Interviewer: The target is a bacterial CSD domain-containing protein, and the binder is an antibody Fv with a heavy chain (HC) and a light chain (LC).
Target sequence: MAKMTGTVKWFSARRGYGFISDETEKDYFVHFSEIQTEGFRTLKPGQQVTFEAAEDEQGRELAKEVYPEDAVAEEEELGTSEAGL
Starting binder, the first baseline, with each chain numbered sequentially: VH: QVQLQQPGAELVKPGASVKLSCKASGYTFTDDYMHWVKQRPGRGLEWIGRIIVELGYIAYNEKFKSKATLTVDKPSSTAYMALSSLTSADSAVYYCARNGFNPYNPKDYWGQGTTLTVSS VL: QAVVTQESALTTSPGETVTLTCRSSTGAAVNLGIFNWVQEKPDHLFTGLIGGTSNRLPGVPARFSGSLIGDKAALTITGGQTEDEAIYFCALEYNLAVVFGGGTKLTVL

Computed backbone of the complex, before any changes:
């Protein structure tokens, strides 16, 4: 499995999902259960991640084994808006 | 006032298909997940899968990928699970459950279940 | 595929504290997974108790708490009541899958 680098487009902690864009602006769905951190499973817009590309049964793009490159909790206070769009 | 209405029982013949319904009310249907769970007497619970109602993304238990198909009808706030090629092993109680496993929005409500009997 | 293991049965008395445990066969799932707890009462009445390993759901009595203890998830009932007699399932969510344990039958006196 080739690892990919991507940027978090948005993630809703309330809903437990969001999207990651690769360098070609292709979007991959990310569910909180694929976020490989201990503690809060959330991501911030613009956050850099590595992940494995996959597809669901309908051929829709998924991100699996998502590793954030930055600690999300350490940046919580720096202006994550509530907009999780 | 959250309700998940499921038919009480369904009787079907082996080899047929059935589509089980779960009508939701008392909350915004598209805000939450819908899970489906199978229970046979004395055999505990098996997770079948869940659908993210707003986006239509589905995760299935591998055991059920060729057996179950999850869909929703947003205008009627109804979730469906279709079961195909029925055998006696599919006789069970099937529950729909709202947000049963979302740790970041812990709102959990279970339907009362549909008893499916597969018999000749 | 993970196997989730629970005690088959436990007995307690009103006012006592009891801890139910839930263990995954997959070590990574203990640290990276999410454990949820659901109560089944007679007539197949299911009620969610704990989400996110430790988050009590709205309306659930404060005597119920969830935690991690070593390599296990735990549901602790502090000052148990006779109405807590039920079957308790844990569910592990990890890598887009949910696996239920076999359930623990709790008898209160």
């Amino acid at each position: 499995m080739a690892k990919m680098t991507g940027t978090v487009k948005w993630f809703s902690a309330r809903r437990g999902y969001g999207f990651i864009s690769d360098e070609t602006e292709k979007d991959y769905f990310v569910h909180f259960s694929e976020i490989q951190t201990e503690g809060f499973r959330t991501l911030k817009p613009g956050q850099q991640v590595t992940f494995e590309a996959a597809e669901d049964e309908q051929g829709r793009e998924l991100a699996k084994e998502v590793y954030p490159e930055d600690a999300v909790a350490e940046e919580e206070e720096l202006g994550t808006s509530e907009a999780g769009l | 006032q959250v309700q998940l209405q499921q038919p009480g029982a369904e009787l079907v013949k082996p080899g047929a298909s059935v589509k089980l319904s779960c009508k939701a009310s008392g909350y915004t249907f598209t805000d939450d997940y819908m899970h489906w769970v199978k229970q046979r007497p004395g055999r505990g619970l098996e997770w079948i899968g869940r659908i993210i109602v707003e986006l239509g993304y589905i995760a299935y238990n591998e055991k059920f990928k060729s057996k179950a198909t999850l869909t929703v009808d947003k205008p009627s706030s109804t979730a469906y699970m279709a079961l195909s090629s029925l055998t006696s092993a599919d006789s069970a109680v099937y529950y729909c459950a709202r947000n049963g496993f979302n740790p970041y929005n812990p709102k959990d409500y279970w339907g009362q279940g549909t008893t499916l009997t597969v018999s000749s | 595929q993970a196997v989730v293991t629970q005690e088959s049965a436990l007995t307690t008395s009103p006012g006592e504290t009891v801890t139910l445990t839930c263990r995954s066969s997959t070590g990574a799932a203990v640290n990276l997974g999410i454990f949820n707890w659901v109560q089944e009462k007679p007539d197949h009445l299911f009620t969610g108790l704990i989400g996110g390993t430790s988050n009590r759901l709205p309306g659930v009595p404060a005597r119920f708490s969830g935690s991690l203890i070593g390599d296990k998830a735990a549901l602790t009932i502090t000052g148990g009541q006779t109405e807590d007699e039920a079957i308790y399932f844990c569910a592990l969510e990890y890598n887009l899958a949910v696996v239920f344990g076999g359930g623990t039958k709790l008898t209160v006196l």

Designer: The structures are modelled, and every effect on binding is a computer model's judgement of the interface, not a measurement.

Interviewer: Take HC Leu55 to Glu in CDR-H2 together with LC Asn31 to Met in CDR-L1. Would this pair strengthen how the binder grips the target?

Designer: No, the grip is predicted to weaken, so the baseline stays. In the baseline, HC Leu55 nestles among the target's Tyr17, Phe19 and Phe29, and its backbone hydrogen-bonds to the target's Arg60. LC Asn31 lies against the target's Glu38, with a backbone hydrogen bond to Arg41. The candidate yields no dependable model, so its new contacts can't be read. A likely problem is the charge of Glu55 in a greasy, aromatic patch, though Met31 may share the blame.

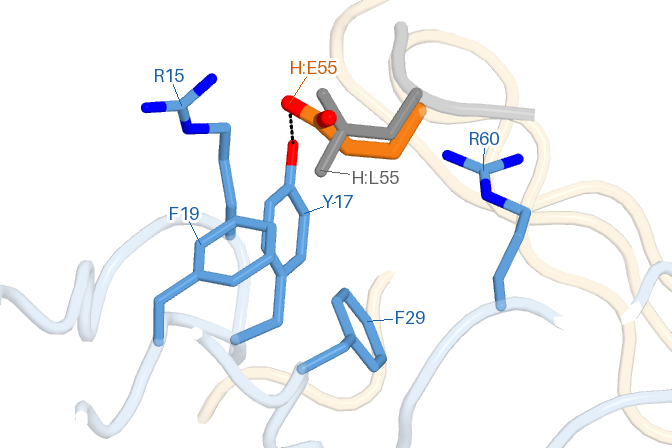
HC Leu55 to Glu, with the old side chain in gray, the new one in orange and the target's Arg15, Tyr17, Phe19, Phe29 and Arg60 in blue. Here and below, any dashes link polar atoms that lie close in one sampled model; some don't hold up in repeat predictions, and the text doesn't count them.

Interviewer: Next, HC Tyr33 to Leu in CDR-H1, with LC Asn31 to Arg. Does this candidate show enhanced affinity over the baseline?

Designer: No, its predicted affinity is diminished, and the baseline is kept. HC Tyr33 does two jobs there: its ring rests on the target's Tyr17 and His31, and its side chain hydrogen-bonds to His31 and to the backbone of Arg15. Leu33 has no polar group to replace those hydrogen bonds, which may explain part of the loss. The model gives no trustworthy placement for either new residue, and the two effects can't be separated.

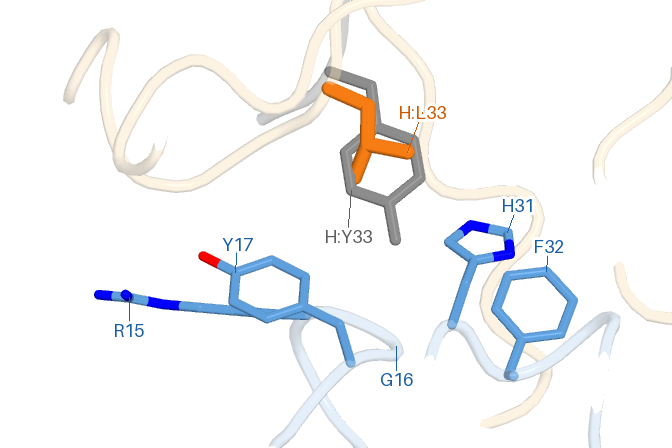
HC Tyr33 to Leu, shown with the target's Arg15, Gly16, Tyr17, His31 and Phe32.

Interviewer: HC Tyr104 to Phe, a single replacement in CDR-H3. Is this candidate going to bind the target worse?

Designer: No, it is predicted to bind about equally well, so the baseline doesn't change. Tyr104 covers the target's Phe32 and Arg41, and its side chain hydrogen-bonds to the backbone of Arg41. Phe104 gives up that hydrogen bond but keeps both neighbors and also touches the target's Ala13 and Phe40. The extra greasy contact probably offsets the lost polar one.

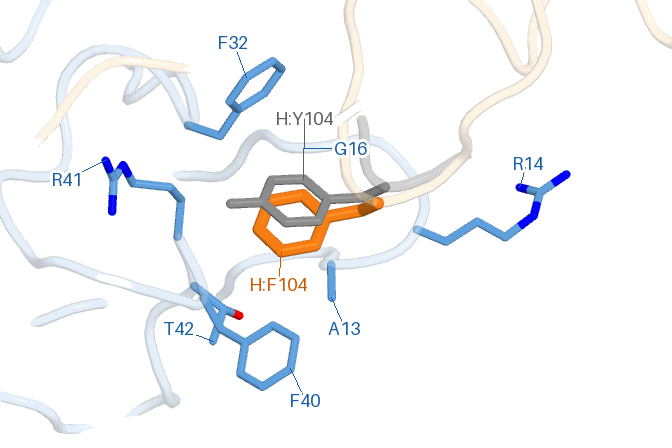
HC Tyr104 to Phe, among the target's Ala13, Arg14, Gly16, Phe32, Phe40, Arg41 and Thr42.

Interviewer: Now HC Tyr33 to Phe along with HC Tyr104 to Leu. Would these strengthen the hold on the target?

Designer: No, they are predicted to weaken it, and the baseline stands. Both tyrosines hydrogen-bond to the target in the baseline, Tyr33 to His31 and the Arg15 backbone, Tyr104 to the Arg41 backbone. Phe33 keeps an aromatic ring but lacks the hydroxyl, so losing hydrogen bonds is a plausible cause. Leu104 also gives up its ring, and no reliable pose emerges to show which change matters more.

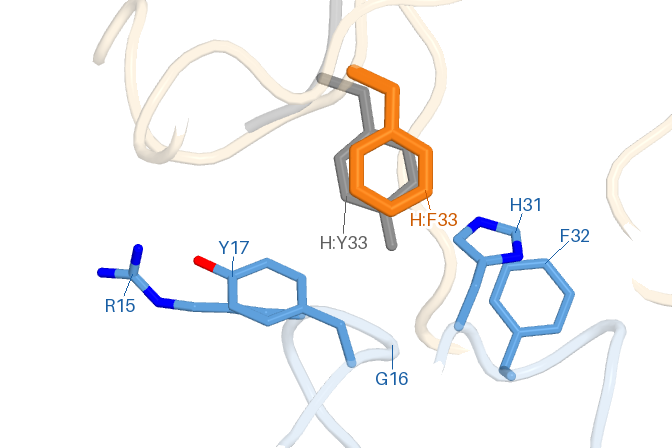
HC Tyr33 to Phe, facing the target's Arg15, Gly16, Tyr17, His31 and Phe32.

Interviewer: HC Arg50 to Ser in CDR-H2, plus LC Leu32 to Trp in CDR-L1. Does the pair show enhanced affinity over the baseline?

Designer: No, predicted affinity is far lower, and the baseline remains. HC Arg50 only grazes the target's His31 at this stage. LC Leu32 sits against the target's Gln36 and Thr37, with a backbone hydrogen bond to Arg41. Trp is much bulkier than Leu and may not fit that spot. Still, the model can't place the candidate with confidence, and Ser50 could be contributing.

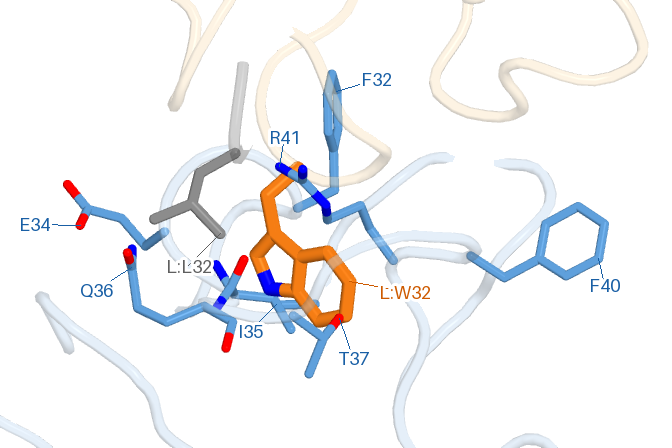
LC Leu32 to Trp, with the candidate laid onto the earlier pose beside the target's Phe32, Glu34, Ile35, Gln36, Thr37, Phe40 and Arg41.

Interviewer: Back in CDR-H2, HC Leu55 to Pro and HC Tyr57 to Asn. Is this candidate going to bind worse?

Designer: Yes, far worse by prediction, so the baseline holds. These neighbors cover the same greasy patch: Leu55 meets the target's Tyr17, Phe19 and Phe29, while Tyr57 meets Phe19, Phe29, Arg60 and Leu62. Asn57 is small and polar, which probably suits that surface poorly. With no credible pose for the candidate, the harm can't be divided between Asn57 and Pro55.

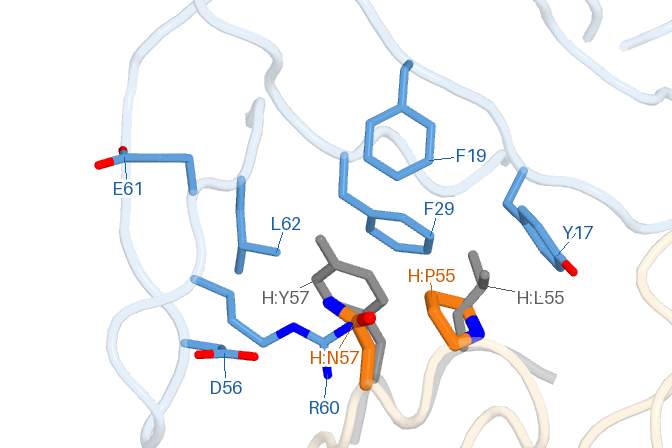
HC Leu55 to Pro and Tyr57 to Asn, laid onto the earlier pose near the target's Tyr17, Phe19, Phe29, Asp56, Arg60, Glu61 and Leu62.

Interviewer: LC Gly33 to Leu in CDR-L1, on its own. Would it strengthen the grip?

Designer: No, binding is predicted to stay roughly where it is, and the baseline is unchanged. Both Gly33 and Leu33 merely brush the target's Arg41. Elsewhere, HC Asp31 gains a salt bridge with the target's Arg14, but HC Glu54 loses its hydrogen bond to Tyr17 and LC Asn95 loses its backbone pairing with Ser33. The gains and losses seem to balance.

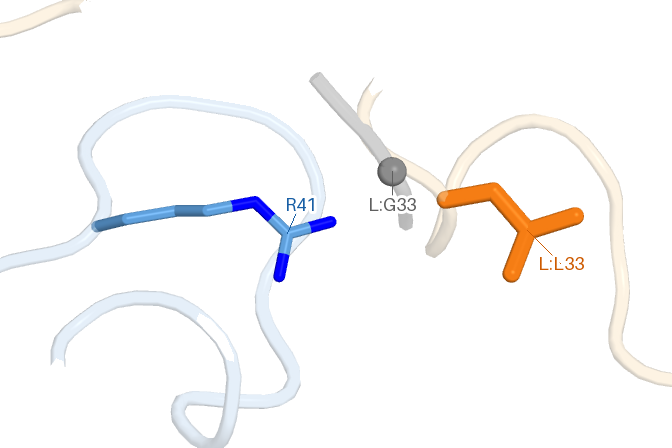
LC Gly33 to Leu, next to the target's Arg41.

Interviewer: HC Tyr33 to His, combined with HC Tyr104 to Asp. Does this candidate show enhanced affinity?

Designer: No, it is predicted to be much diminished, and the baseline stays. The pair gives up Tyr33's contacts with the target's Arg15, Tyr17 and His31, and Tyr104's with Phe32 and Arg41. Asp104 puts a charge where an aromatic ring had covered Phe32, a probable mismatch. His33 may hurt as well, and no firm pose is available to settle it.

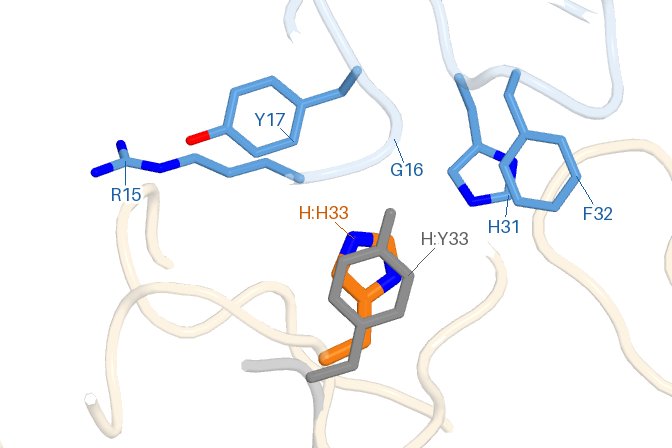
HC Tyr33 to His, with the target's Arg15, Gly16, Tyr17, His31 and Phe32.

Interviewer: LC Glu93 to Leu in CDR-L3, alone. Is it going to bind the target worse?

Designer: No, better, according to the prediction, and this candidate becomes the baseline. Glu93 lies against the target's Phe32. Leu93 keeps that contact and adds Ser33. A greasy side chain likely suits Phe32 better than a charged one. HC Asn102 also gains side-chain hydrogen bonds to the backbones of the target's Ala13 and Arg14, and settles against Phe32.

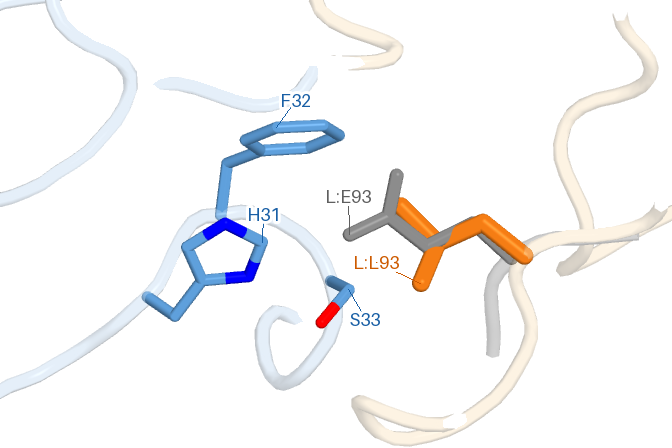
LC Glu93 to Leu, beside the target's His31, Phe32 and Ser33.

Interviewer: On that new baseline, three heavy-chain replacements: Tyr33 to Thr, Arg50 to Gln, and Phe101 to Val in CDR-H3. Would they strengthen the grip?

Designer: No, the grip is predicted to weaken greatly, so the baseline with LC Leu93 stays. Tyr33 still makes its hydrogen bonds and ring contacts there, while Arg50 and Phe101 lightly touch the target's His31 and Phe32. Val101 offers less surface to Phe32 than an aromatic ring does, which may matter. The candidate has no dependable pose, and three simultaneous changes leave the main cause open.

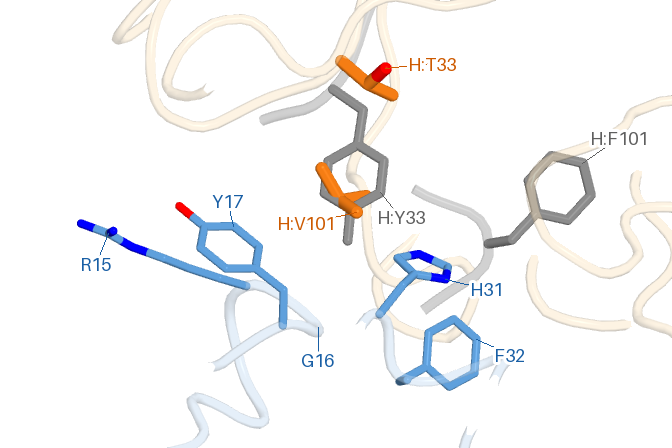
HC Tyr33 to Thr and Phe101 to Val, near the target's Arg15, Gly16, Tyr17, His31 and Phe32.

Interviewer: Three more on the heavy chain: Thr30 to Asp and Asp31 to Arg in CDR-H1, and Tyr57 to Phe in CDR-H2. Does this candidate show enhanced affinity over the baseline?

Designer: No, its predicted affinity is comparable, and the baseline is kept. Phe57 holds the same target neighbors as Tyr57: Phe29, Arg60 and Leu62. Asp30 loses Thr30's light touch on Arg15. The puzzle is Arg31, which trades a salt bridge with the target's Arg15 for like charge near Arg14 and Arg15. That should hurt, and the contacts don't show what compensates.

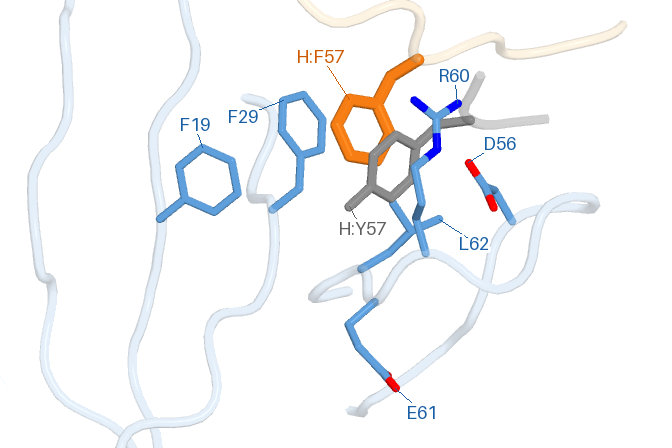
HC Tyr57 to Phe, against the target's Phe19, Phe29, Asp56, Arg60, Glu61 and Leu62.

Interviewer: HC Tyr33 to Glu, with LC Asn95 to Lys in CDR-L3. Is this candidate going to bind worse?

Designer: No, far better by prediction, and it becomes the baseline. Glu33 keeps the hydrogen bond to the target's His31 but gives up the one to Arg15's backbone and the ring contacts. LC Asn95 barely meets the target, whereas Lys95 forms a salt bridge with Glu65 and a backbone pairing with Ser33. That new attraction between opposite charges is a likely contributor, but neither replacement can claim the gain alone.

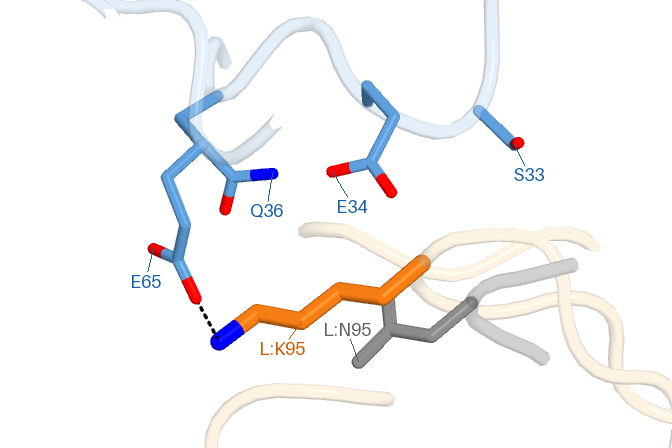
LC Asn95 to Lys, with the target's Ser33, Glu34, Gln36 and Glu65.

Interviewer: From there, HC Asn99 to Leu and HC Tyr104 to Phe, both in CDR-H3, plus LC Leu96 to Pro in CDR-L3. Would the trio strengthen the binder's grip?

Designer: Yes, the grip is predicted to strengthen, and the baseline moves to this candidate. Phe104 keeps Tyr104's contacts with the target's Ala13 and Phe40 and adds Thr42. Residue 99 makes no steady contact either way. Pro96 actually loses ground: Leu96 leaned on His31 and Glu34 and had a backbone hydrogen bond to Ser33, while Pro96 only skims Ser33 and Glu34. The contacts don't fully explain the improvement or say which replacement drives it.

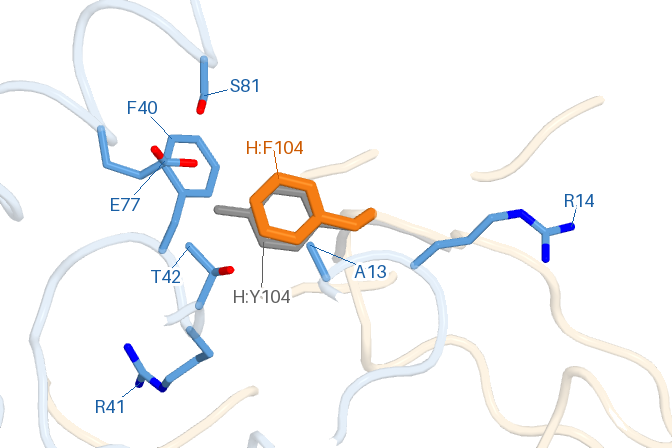
HC Tyr104 to Phe, among the target's Ala13, Arg14, Phe40, Arg41, Thr42, Glu77 and Ser81.

Interviewer: HC Glu33 back to Tyr, together with LC Asn31 to Thr. Does it show enhanced affinity over the baseline?

Designer: No, predicted affinity is diminished, so Glu33 and Asn31 stay. Tyr33 regains its ring contacts and its hydrogen bonds to the backbones of the target's Arg15 and Gly16, and keeps the one to His31. Thr31 still rests on Glu38. Yet HC Arg50 loses its contact with His31, and LC Ile34 loses Arg41. Perhaps the larger Tyr33 disturbs its surroundings. More local contacts plainly don't guarantee a better prediction.

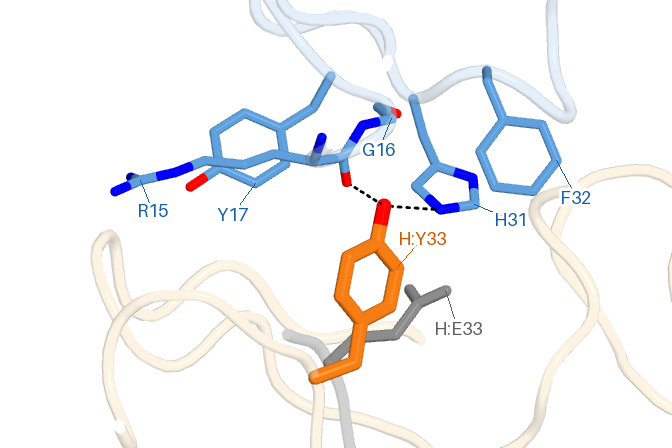
HC Glu33 to Tyr, facing the target's Arg15, Gly16, Tyr17, His31 and Phe32.

Interviewer: HC Arg50 to Ser, with LC Gly33 to Arg and LC Ile34 to Tyr in CDR-L1. Is this candidate going to bind worse?

Designer: Yes, worse by prediction, and the baseline stands. Arg50 now rests on the target's His31, and Ser50 loses that contact. Tyr34 keeps Ile34's contacts with Phe32 and Arg41 and adds a side-chain hydrogen bond to Arg41's backbone. Arg33, however, sits close to Arg41, where like charges probably repel. The three effects remain entangled.

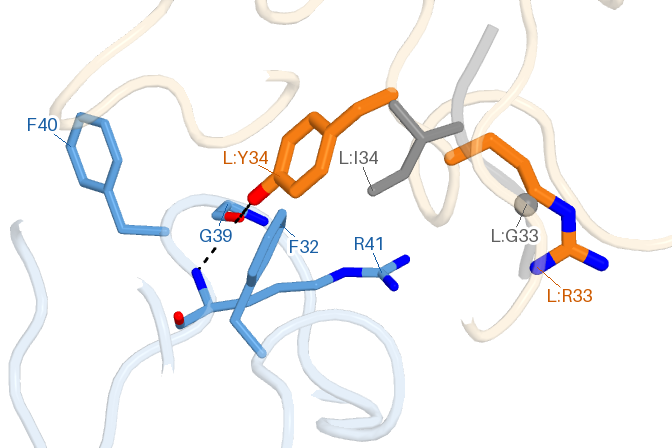
LC Gly33 to Arg and Ile34 to Tyr, near the target's Phe32, Gly39, Phe40 and Arg41.

Interviewer: LC Leu93 to Phe, a single replacement. Would it strengthen the hold on the target?

Designer: No, it is expected to weaken it, so Leu93 remains in the baseline. Phe93 keeps the target's Phe32 and Ser33 and adds His31, and LC Lys95 gains a salt bridge with Glu34. Against that, HC Arg50 loses His31, LC Asn31 loses Glu38 and LC Ile34 loses Arg41. Phe's extra bulk may be what disturbs these neighbors.

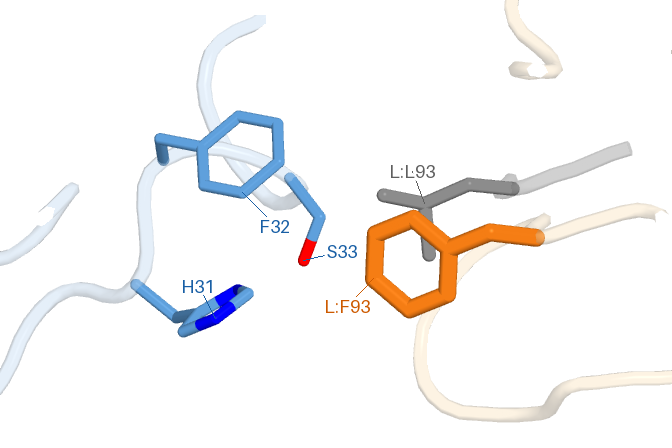
LC Leu93 to Phe, beside the target's His31, Phe32 and Ser33.

Interviewer: HC Arg50 to Asp and HC Glu54 to Tyr in CDR-H2, plus LC Pro96 to Arg. Does this candidate show enhanced affinity?

Designer: No, it is predicted to be far weaker, and the baseline is kept. Asp50 does form salt bridges with the target's Arg14 and Arg15, but Tyr54 finds no steady partner, and the whole pose shifts. HC Phe104 loses the target's Phe40 along the way. Arg96 ends up near Arg14 and Arg15, where like charge is probably unhelpful. No single replacement can be blamed.

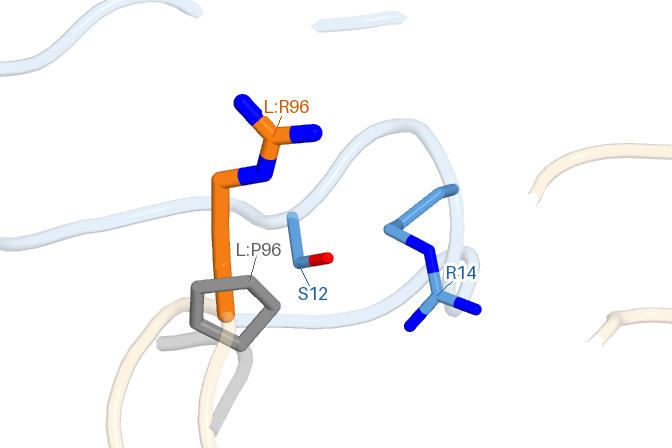
LC Pro96 to Arg, with the old binder laid onto the new pose near the target's Ser12 and Arg14.

Interviewer: Which design comes out best overall?

Designer: The last baseline, predicted to bind far better than the start. It carries HC Tyr33 to Glu, Asn99 to Leu and Tyr104 to Phe, and LC Glu93 to Leu, Asn95 to Lys and Leu96 to Pro.
Final binder: VH: QVQLQQPGAELVKPGASVKLSCKASGYTFTDDEMHWVKQRPGRGLEWIGRIIVELGYIAYNEKFKSKATLTVDKPSSTAYMALSSLTSADSAVYYCARLGFNPFNPKDYWGQGTTLTVSS VL: QAVVTQESALTTSPGETVTLTCRSSTGAAVNLGIFNWVQEKPDHLFTGLIGGTSNRLPGVPARFSGSLIGDKAALTITGGQTEDEAIYFCALLYKPAVVFGGGTKLTVL

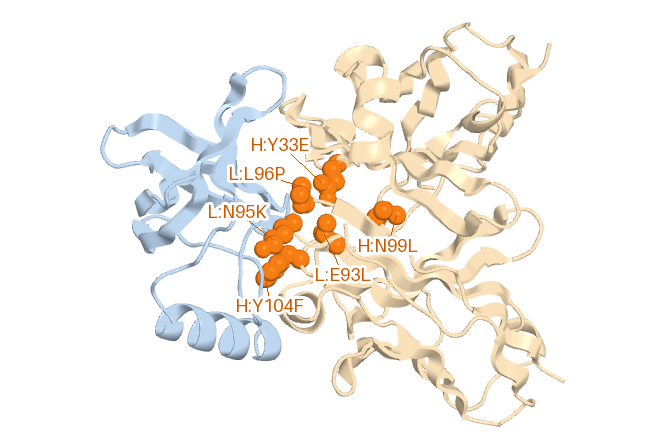
The whole final complex, with the target in pale blue, the binder in pale orange and the side chains that differ from the start as orange spheres.

Interviewer: So what does this target want from a binder?

Designer: The predictions favor a greasy CDR-H2 surface against the target's Tyr17, Phe19 and Phe29. HC Ile52, Leu55 and Tyr57 supply it. Glu or Pro at 55 and Asn at 57 appear only in losing combinations, while Phe57 sits in a neutral one, so an aromatic ring seems to be enough there.

Around the target's Phe32, LC 93 favors a mid-sized greasy residue: Leu beats both Glu and Phe in single replacements. HC 104 favors an aromatic: Phe matches Tyr when swapped alone, while Leu and Asp occur only in losing pairs.

Polar and charged positions need matching partners. LC Lys95 pairs with the target's Glu65, and HC Glu33 hydrogen-bonds to His31. They arrive together, so their separate value is unproven, although restoring Tyr33 alongside another change is predicted to hurt. HC Arg50 is worth keeping, since every combination that replaces it loses. HC Asp31 pairs with Arg14 and Arg15, but the neutral result with Arg31 leaves its importance uncertain.

The things to avoid are charge inside the greasy patch, extra bulk at LC 93 and, more tentatively, positive charge at LC 33 or 96, near the target's arginines. A new contact is worth little if it disturbs its neighbors.